# Fitting a nanobody to a luciferase domain-containing protein from Actinomadura

The surface this nanobody covers on its target, an Actinomadura luciferase domain-containing protein, is mostly helical: a greasy patch bordered by charged and polar side chains. Nothing here is tested at the bench; structures and binding effects alike are model predictions.

Target sequence: MGLVSTAYSPLAWRAVEQLRTWPALRLWRADCGSGRALAIAERQIVHLPDAHAAEVFLTWPVIERMGPPLWRAENVRVRPDADWIEIALFGETDLELLISLTSVAIKAHLRVARGARPNALCPRVTWSRATSLEAGLATHA

Starting nanobody: EVQLVESGGGLVQAGGSLRLSCVASGIFSRLLFAAWYRQPPGNERDWVATIQSSSTSYADSVKGRFTVSRDNAKNTLYLQMNSLEPEDTATYYCWDLLNLIWGQGTLVTVSS

Predicted starting complex, target first:
Amino acid sequence: MGLVSTAYSPLAWRAVEQLRTWPALRLWRADCGSGRALAIAERQIVHLPDAHAAEVFLTWPVIERMGPPLWRAENVRVRPDADWIEIALFGETDLELLISLTSVAIKAHLRVARGARPNALCPRVTWSRATSLEAGLATHA
Amino acid sequence: EVQLVESGGGLVQAGGSLRLSCVASGIFSRLLFAAWYRQPPGNERDWVATIQSSSTSYADSVKGRFTVSRDNAKNTLYLQMNSLEPEDTATYYCWDLLNLIWGQGTLVTVSS
Repeated sequence: MGLVSTAYSPLAWRAVEQLRTWPALRLWRADCGSGRALAIAERQIVHLPDAHAAEVFLTWPVIERMGPPLWRAENVRVRPDADWIEIALFGETDLELLISLTSVAIKAHLRVARGARPNALCPRVTWSRATSLEAGLATHA
Repeated sequence: EVQLVESGGGLVQAGGSLRLSCVASGIFSRLLFAAWYRQPPGNERDWVATIQSSSTSYADSVKGRFTVSRDNAKNTLYLQMNSLEPEDTATYYCWDLLNLIWGQGTLVTVSS
């Protein structure tokens, strides 16, 4: 296996191809300009910045309610003050988790008129905006 | 609609063992991401153990004594509790993270 393994990791591809068929979701131009994304209407809900990671907009009320089982999962990173989680994609169980948590996220966003911070930016967008202002770079993939 | 039903609770002497069950019914629950919680009398619910597909994790207070497992054919989550201590006395609840639903609870009383 070479040092660049994105061509040999089909999980992110399979995730996008499966999720884009869902009625609530559509393919989306990633807000940070990089990677693949899916949205409800015009809100990015899932972002795959590379072959081995996915970010899901679960909303803080859902993340809080799921509790330690989510927070302690070894393949998930949760930032307590954020509305997003990151899932590592290295095996079939990771893909299964991504698909399942995307369903939870959709329900949260379709139910919420208020409560969650529905316009919270994915962490990659926040980093990209700060970096772009400093470096004058923007990337679109 | 998804429902969770716990069973297997009861009175047991310190040092004893019990196995709790949580059966999920409904079209959309397979208990793929699920947890056991417990609520001691007069206290808040505390996390006990989690199962995510084949991965498991445990609260420090039960590690080595409790084991969570799942039988996919029966759509059932188990908690094997060994070396029980009086502080394990609580109502034990099953939590389905993907459907965000609780079971009704099953009472475990550990006498000294």

Numbering runs sequentially along each chain, without an antibody scheme. The target's patch includes Met66, Pro69, Leu70 and Leu97, with Arg65, Asn75 and Glu96 around it. Every swap is in the binder, and each round is compared with the parent sequence, the best design so far.

## F33V and Q52H

Q: Binder Phe33 in CDR1 rests on target Pro69, Leu70 and Leu97, while Gln52 in CDR2 hydrogen-bonds to target Asn75 and touches Leu97. Do F33V and Q52H push predicted affinity up or down?

A: Down, sharply. The model cannot place the binder reliably, and neither swap can be blamed alone.

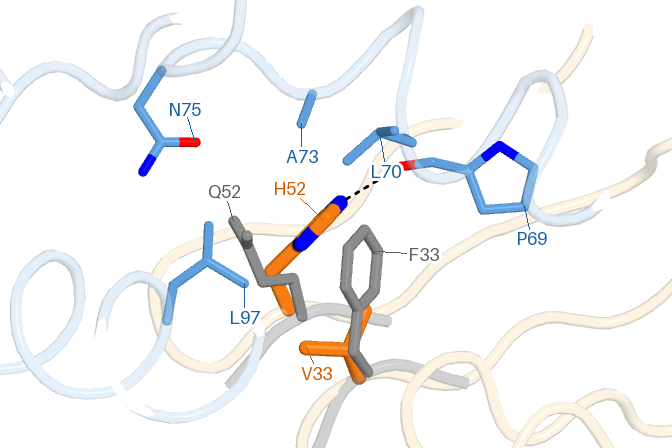
F33V and Q52H near target Pro69, Leu70, Asn75 and Leu97, with old side chains gray, new ones orange and target residues blue. In every panel, a dashed line is a polar contact in that particular model; the text goes by what most predictions agree on, which may be fewer bonds.

## L32F

Q: Binder Leu32 in CDR1 lies against target Glu96. Does L32F damage the interface?

A: No, predicted binding benefits greatly. The ring reaches target Leu97 as well, and binder Arg30 gains a salt bridge to Glu96. The broader side chain probably seats the loop better. L32F joins the parent sequence.

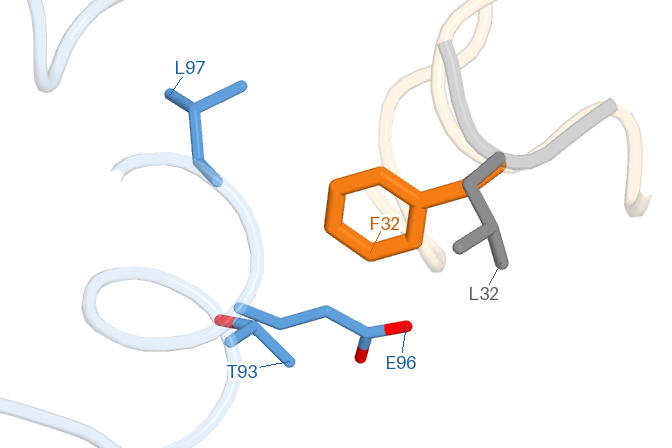
L32F beside target Thr93, Glu96 and Leu97.

## F33D and Q52P

Q: Binder Phe33 covers the greasy patch and Gln52 bonds to target Asn75. Should we expect F33D with Q52P to leave binding intact, or change it?

A: Change it, much for the worse in the prediction. No dependable bound arrangement emerges. Burying a charge or losing the amide could each be responsible.

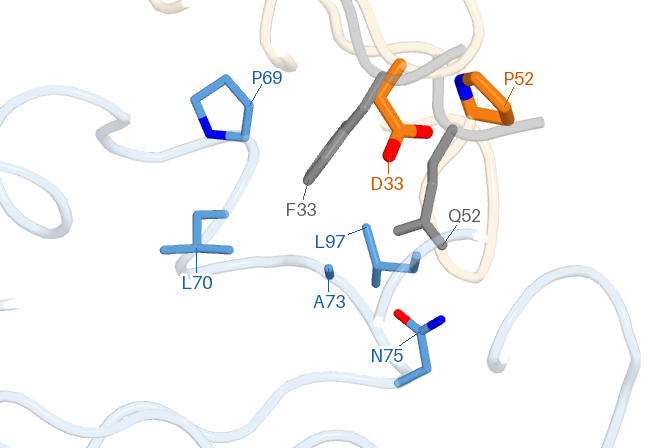
F33D and Q52P, laid onto the earlier design's pose, near target Pro69, Leu70, Asn75 and Leu97.

## F33W

Q: Binder Phe33 touches target Pro69, Leu70 and Leu97. Is binding diminished in the F33W variant?

A: Yes, the model finds it diminished. Tryptophan adds target Met66, Ala73 and Leu101, but both it and binder Ala35 lose Pro69. The extra bulk seems to disturb the fit there.

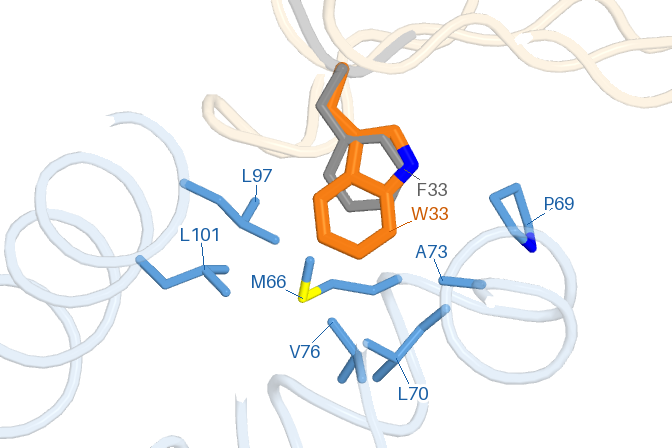
F33W among target Met66, Pro69, Leu70, Ala73, Leu97 and Leu101.

## T50W

Q: Binder Thr50 in CDR2 sits against target Pro69. Is it true that T50W leaves binding unaffected?

A: No, predicted binding drops steeply. Tryptophan keeps Pro69 and reaches target Ala73, but binder Ala35 again loses Pro69, which suggests crowding.

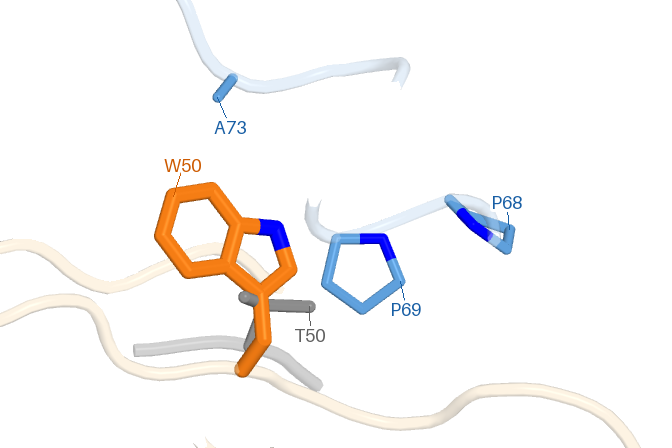
T50W beside target Pro68, Pro69 and Ala73.

## Q52L

Q: Binder Gln52 bonds to target Asn75 and leans on Leu97. Is Q52L harmful or helpful?

A: Very harmful, the model suggests. Leucine only grazes the target and cannot hydrogen-bond to Asn75. Binder Ser53 and Ser54 find new hydrogen bonds, but the Arg30 salt bridge goes, Phe32 leaves target Leu97 and Phe33 leaves Pro69. The amide probably holds the loops in register.

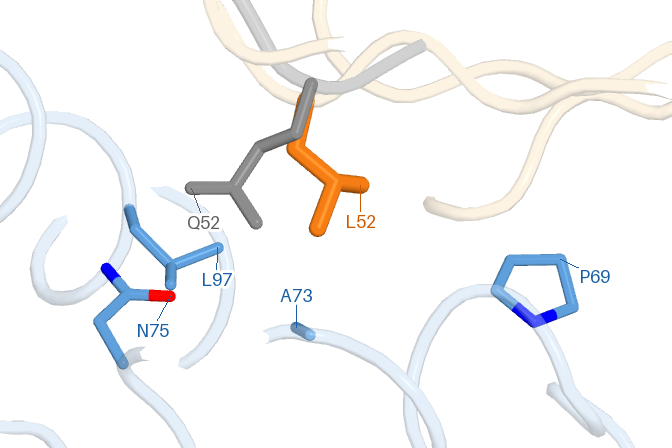
Q52L near target Pro69, Ala73, Asn75 and Leu97.

## L100I

Q: Binder Leu100 in CDR3 touches target Arg65 and Met66, with a backbone hydrogen bond to Arg65. Does L100I move affinity up or down?

A: Far down, by prediction. Isoleucine still touches Arg65 but loses the hydrogen bond and Met66. Branching next to the backbone may fit poorly here.

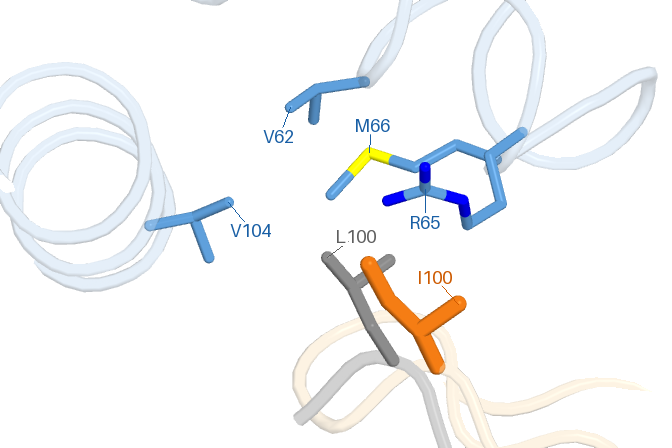
L100I near target Val62, Arg65, Met66 and Val104.

## R30H

Q: Binder Arg30 in CDR1 forms a salt bridge with target Glu96. Can you tell me whether R30H damages the interface?

A: Yes, modelled binding suffers. Histidine makes no lasting contact, probably because it is shorter and mostly uncharged.

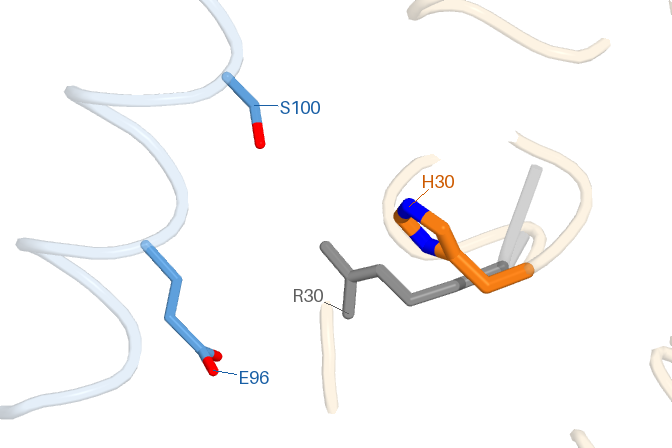
R30H near target Glu96 and Ser100.

## R30K and L100I

Q: Binder Arg30 pairs with target Glu96, and Leu100 meets Arg65 and Met66. Should R30K with L100I leave binding intact, or change it?

A: Change it, with a large predicted loss. Lysine keeps the salt bridge, while isoleucine again touches only Arg65. L100I alone is costly enough to explain this, so lysine's merit stays unknown.

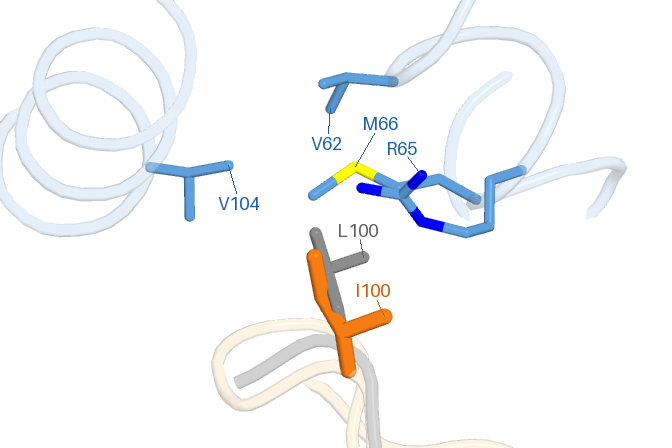
L100I in the double variant, near target Val62, Arg65, Met66 and Val104.

## F32H

Q: Binder Phe32 lies across target Glu96 and Leu97. Is binding diminished with F32H?

A: Yes, greatly diminished in the model. Histidine holds no stable contact, and the Arg30 salt bridge and the Gln52 bond to target Asn75 both disappear. A smaller, polar ring seems a poor substitute.

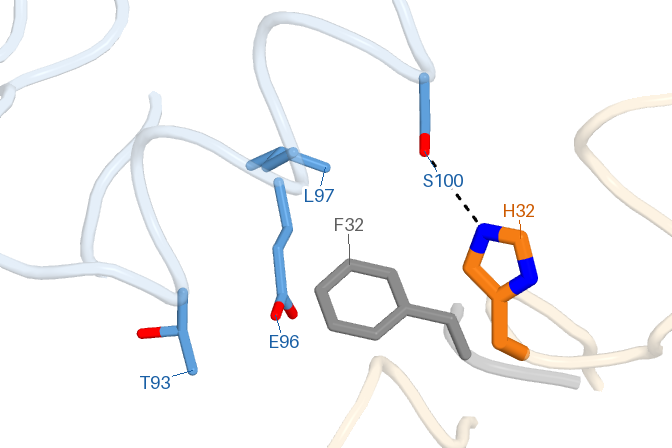
F32H near target Thr93, Glu96, Leu97 and Ser100.

## W95E

Q: Binder Trp95 in CDR3 leans on target Arg65. Is it true that W95E leaves binding unaffected?

A: Yes, predicted binding is essentially unaffected. Glutamate forms a salt bridge with Arg65, binder Trp102 also meets that arginine, and Phe33 touches target Met66 in place of Leu100. Gains and losses perhaps cancel. The parent sequence keeps Trp95.

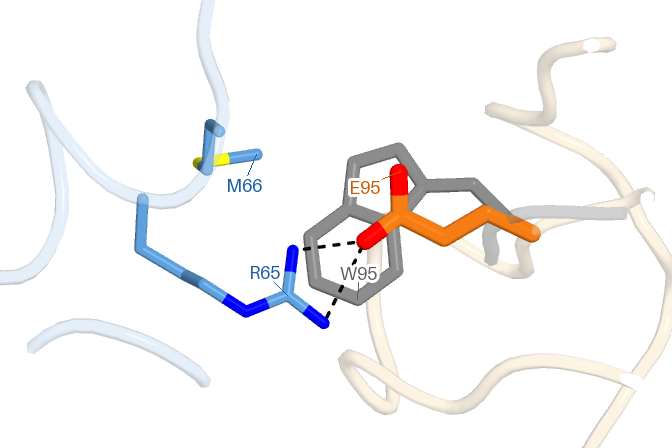
W95E beside target Arg65 and Met66.

## F32S

Q: Binder Phe32 covers target Glu96 and Leu97. Is F32S harmful or helpful?

A: Harmful, according to the prediction. Serine loses its hold on the target, and the Arg30 and Gln52 polar links go too, suggesting that the ring supports both. The contacts do not explain why serine costs less than histidine.

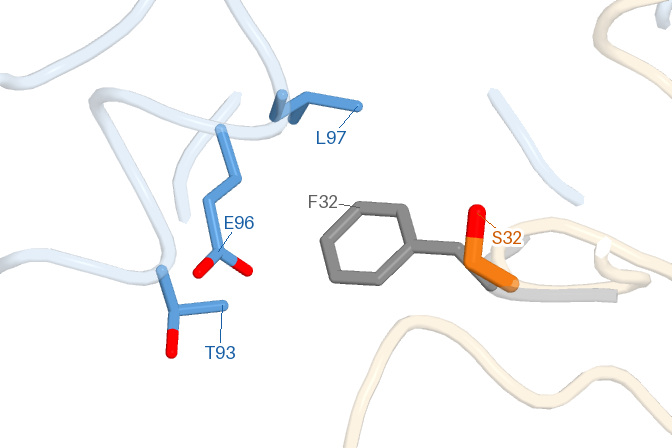
F32S near target Thr93, Glu96 and Leu97.

## S53G

Q: Binder Ser53 in CDR2 touches target Thr93. What is your view: does S53G push affinity up or down?

A: Up, the model predicts. Glycine hardly brushes Thr93, but binder Phe32 now reaches it. Removing the side chain may make room for the ring or relax the turn. S53G enters the parent sequence.

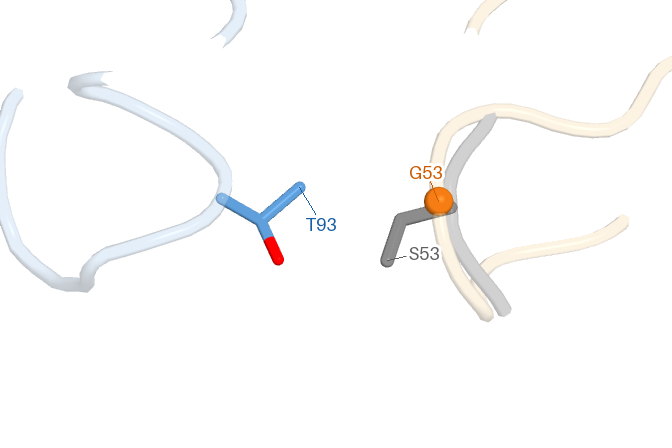
S53G beside target Thr93.

## F32E

Q: Binder Phe32 now spans target Thr93, Glu96 and Leu97. Does F32E damage the interface?

A: Yes, predicted binding suffers badly. Glutamate finds no steady partner, and binder Leu100 slips off target Met66. Repulsion from Glu96 probably compounds the loss of the ring.

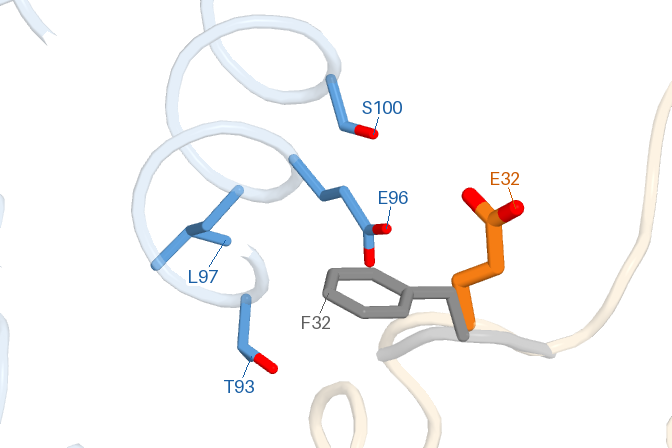
F32E near target Thr93, Glu96, Leu97 and Ser100.

## L100F

Q: Binder Leu100 touches target Met66 and both touches and bonds to Arg65. Should we expect L100F to leave binding intact, or change it?

A: Leave it intact, as computed. Phenylalanine keeps both neighbours and adds target Val104, perhaps offsetting two lost hydrogen bonds: its own to Arg65, and binder Trp95's to the Met66 backbone. The parent sequence is unchanged.

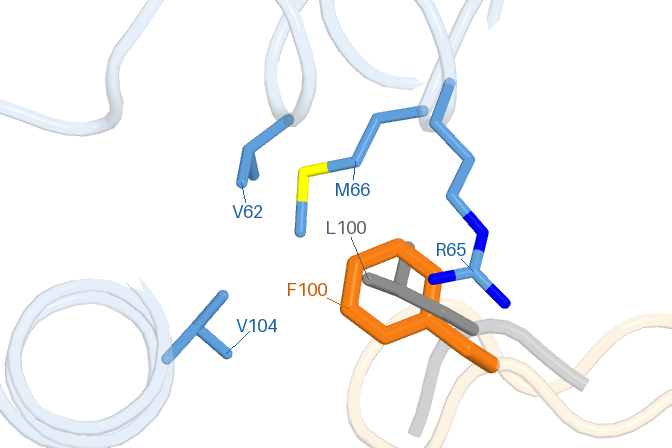
L100F among target Val62, Arg65, Met66 and Val104.

## L97V and L100F

Q: Binder Leu97 in CDR3 contacts target Met66, Pro69 and Leu70, next to Leu100 on Arg65 and Met66. Is binding diminished with L97V and L100F together?

A: No, predicted binding is enhanced. Valine keeps Met66 and Pro69 but releases Leu70, while Phe100 makes the same trade as before. Since L100F alone is neutral, valine seems to matter, perhaps by leaving the ring room, though it is never tried alone. Both swaps join the parent sequence.

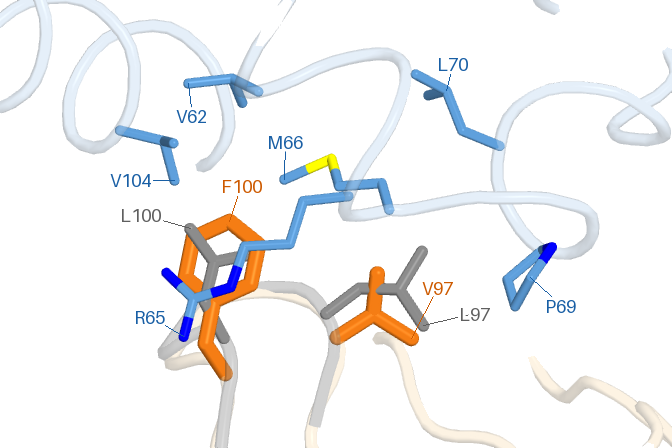
L97V and L100F near target Arg65, Met66, Pro69, Leu70 and Val104.

## Q52N

Q: Binder Gln52 bonds to target Asn75 and touches target Leu97. Is it true that Q52N leaves binding unaffected?

A: Yes, the prediction barely moves. Asparagine keeps both contacts, so the amide seems to matter more than its reach. Binder Ser54 gains a hydrogen bond to target Thr93, while Phe100 loses Val104. Gln52 stays.

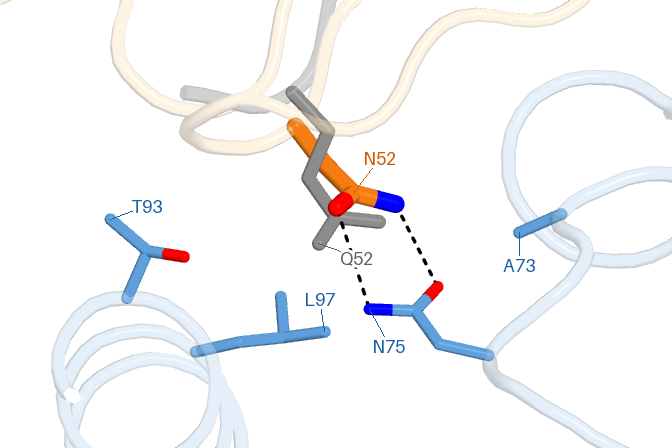
Q52N near target Ala73, Asn75, Thr93 and Leu97.

## T50I

Q: Binder Thr50 rests on target Pro69. Is T50I harmful or helpful?

A: Neither, in the model. Isoleucine keeps Pro69, although binder Trp47 loses it. A moderately sized side chain apparently fits where tryptophan does not. Thr50 stays.

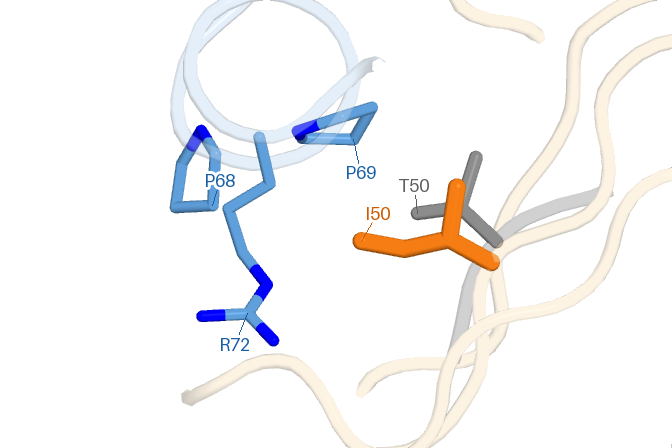
T50I beside target Pro68, Pro69 and Arg72.

## The resulting design

The best design carries L32F, S53G, L97V and L100F. It is predicted to bind far better than the start, with a confidently modelled interface.

Final sequence: EVQLVESGGGLVQAGGSLRLSCVASGIFSRLFFAAWYRQPPGNERDWVATIQGSSTSYADSVKGRFTVSRDNAKNTLYLQMNSLEPEDTATYYCWDVLNFIWGQGTLVTVSS

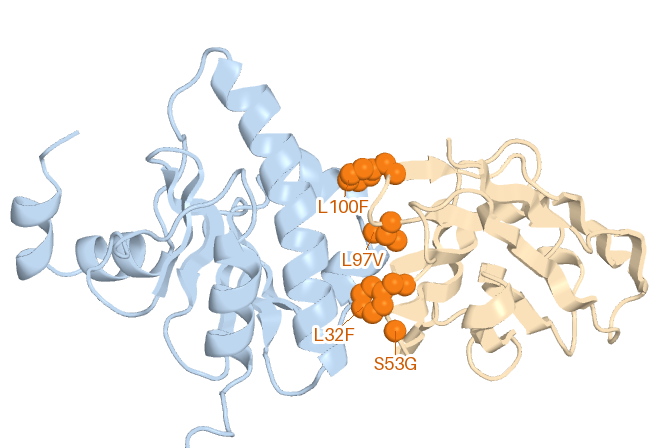
The final complex, target pale blue and binder pale orange, with side chains that differ from the start as orange spheres.

## What this target wants

The predictions favor a snug, largely hydrophobic fit around target Pro69, supplied by binder Phe33, Ala35, Tyr37, Trp47, Thr50, Trp95 and Val97. Position 50 also accepts isoleucine and position 95 glutamate, but tryptophan at 33 or 50 is disfavored.

Along target Thr93, Glu96 and Leu97, they favor phenylalanine at binder position 32 and glycine at 53. Avoid histidine, serine or glutamate at 32. Keep an amide at 52 for target Asn75, rather than leucine. Arginine at 30 is preferred to histidine, although its salt bridge is not among the final model's contacts.

Over target Arg65 and Met66, the predictions accept leucine or phenylalanine at binder position 100, disfavor isoleucine, and do best with Phe100 paired with Val97.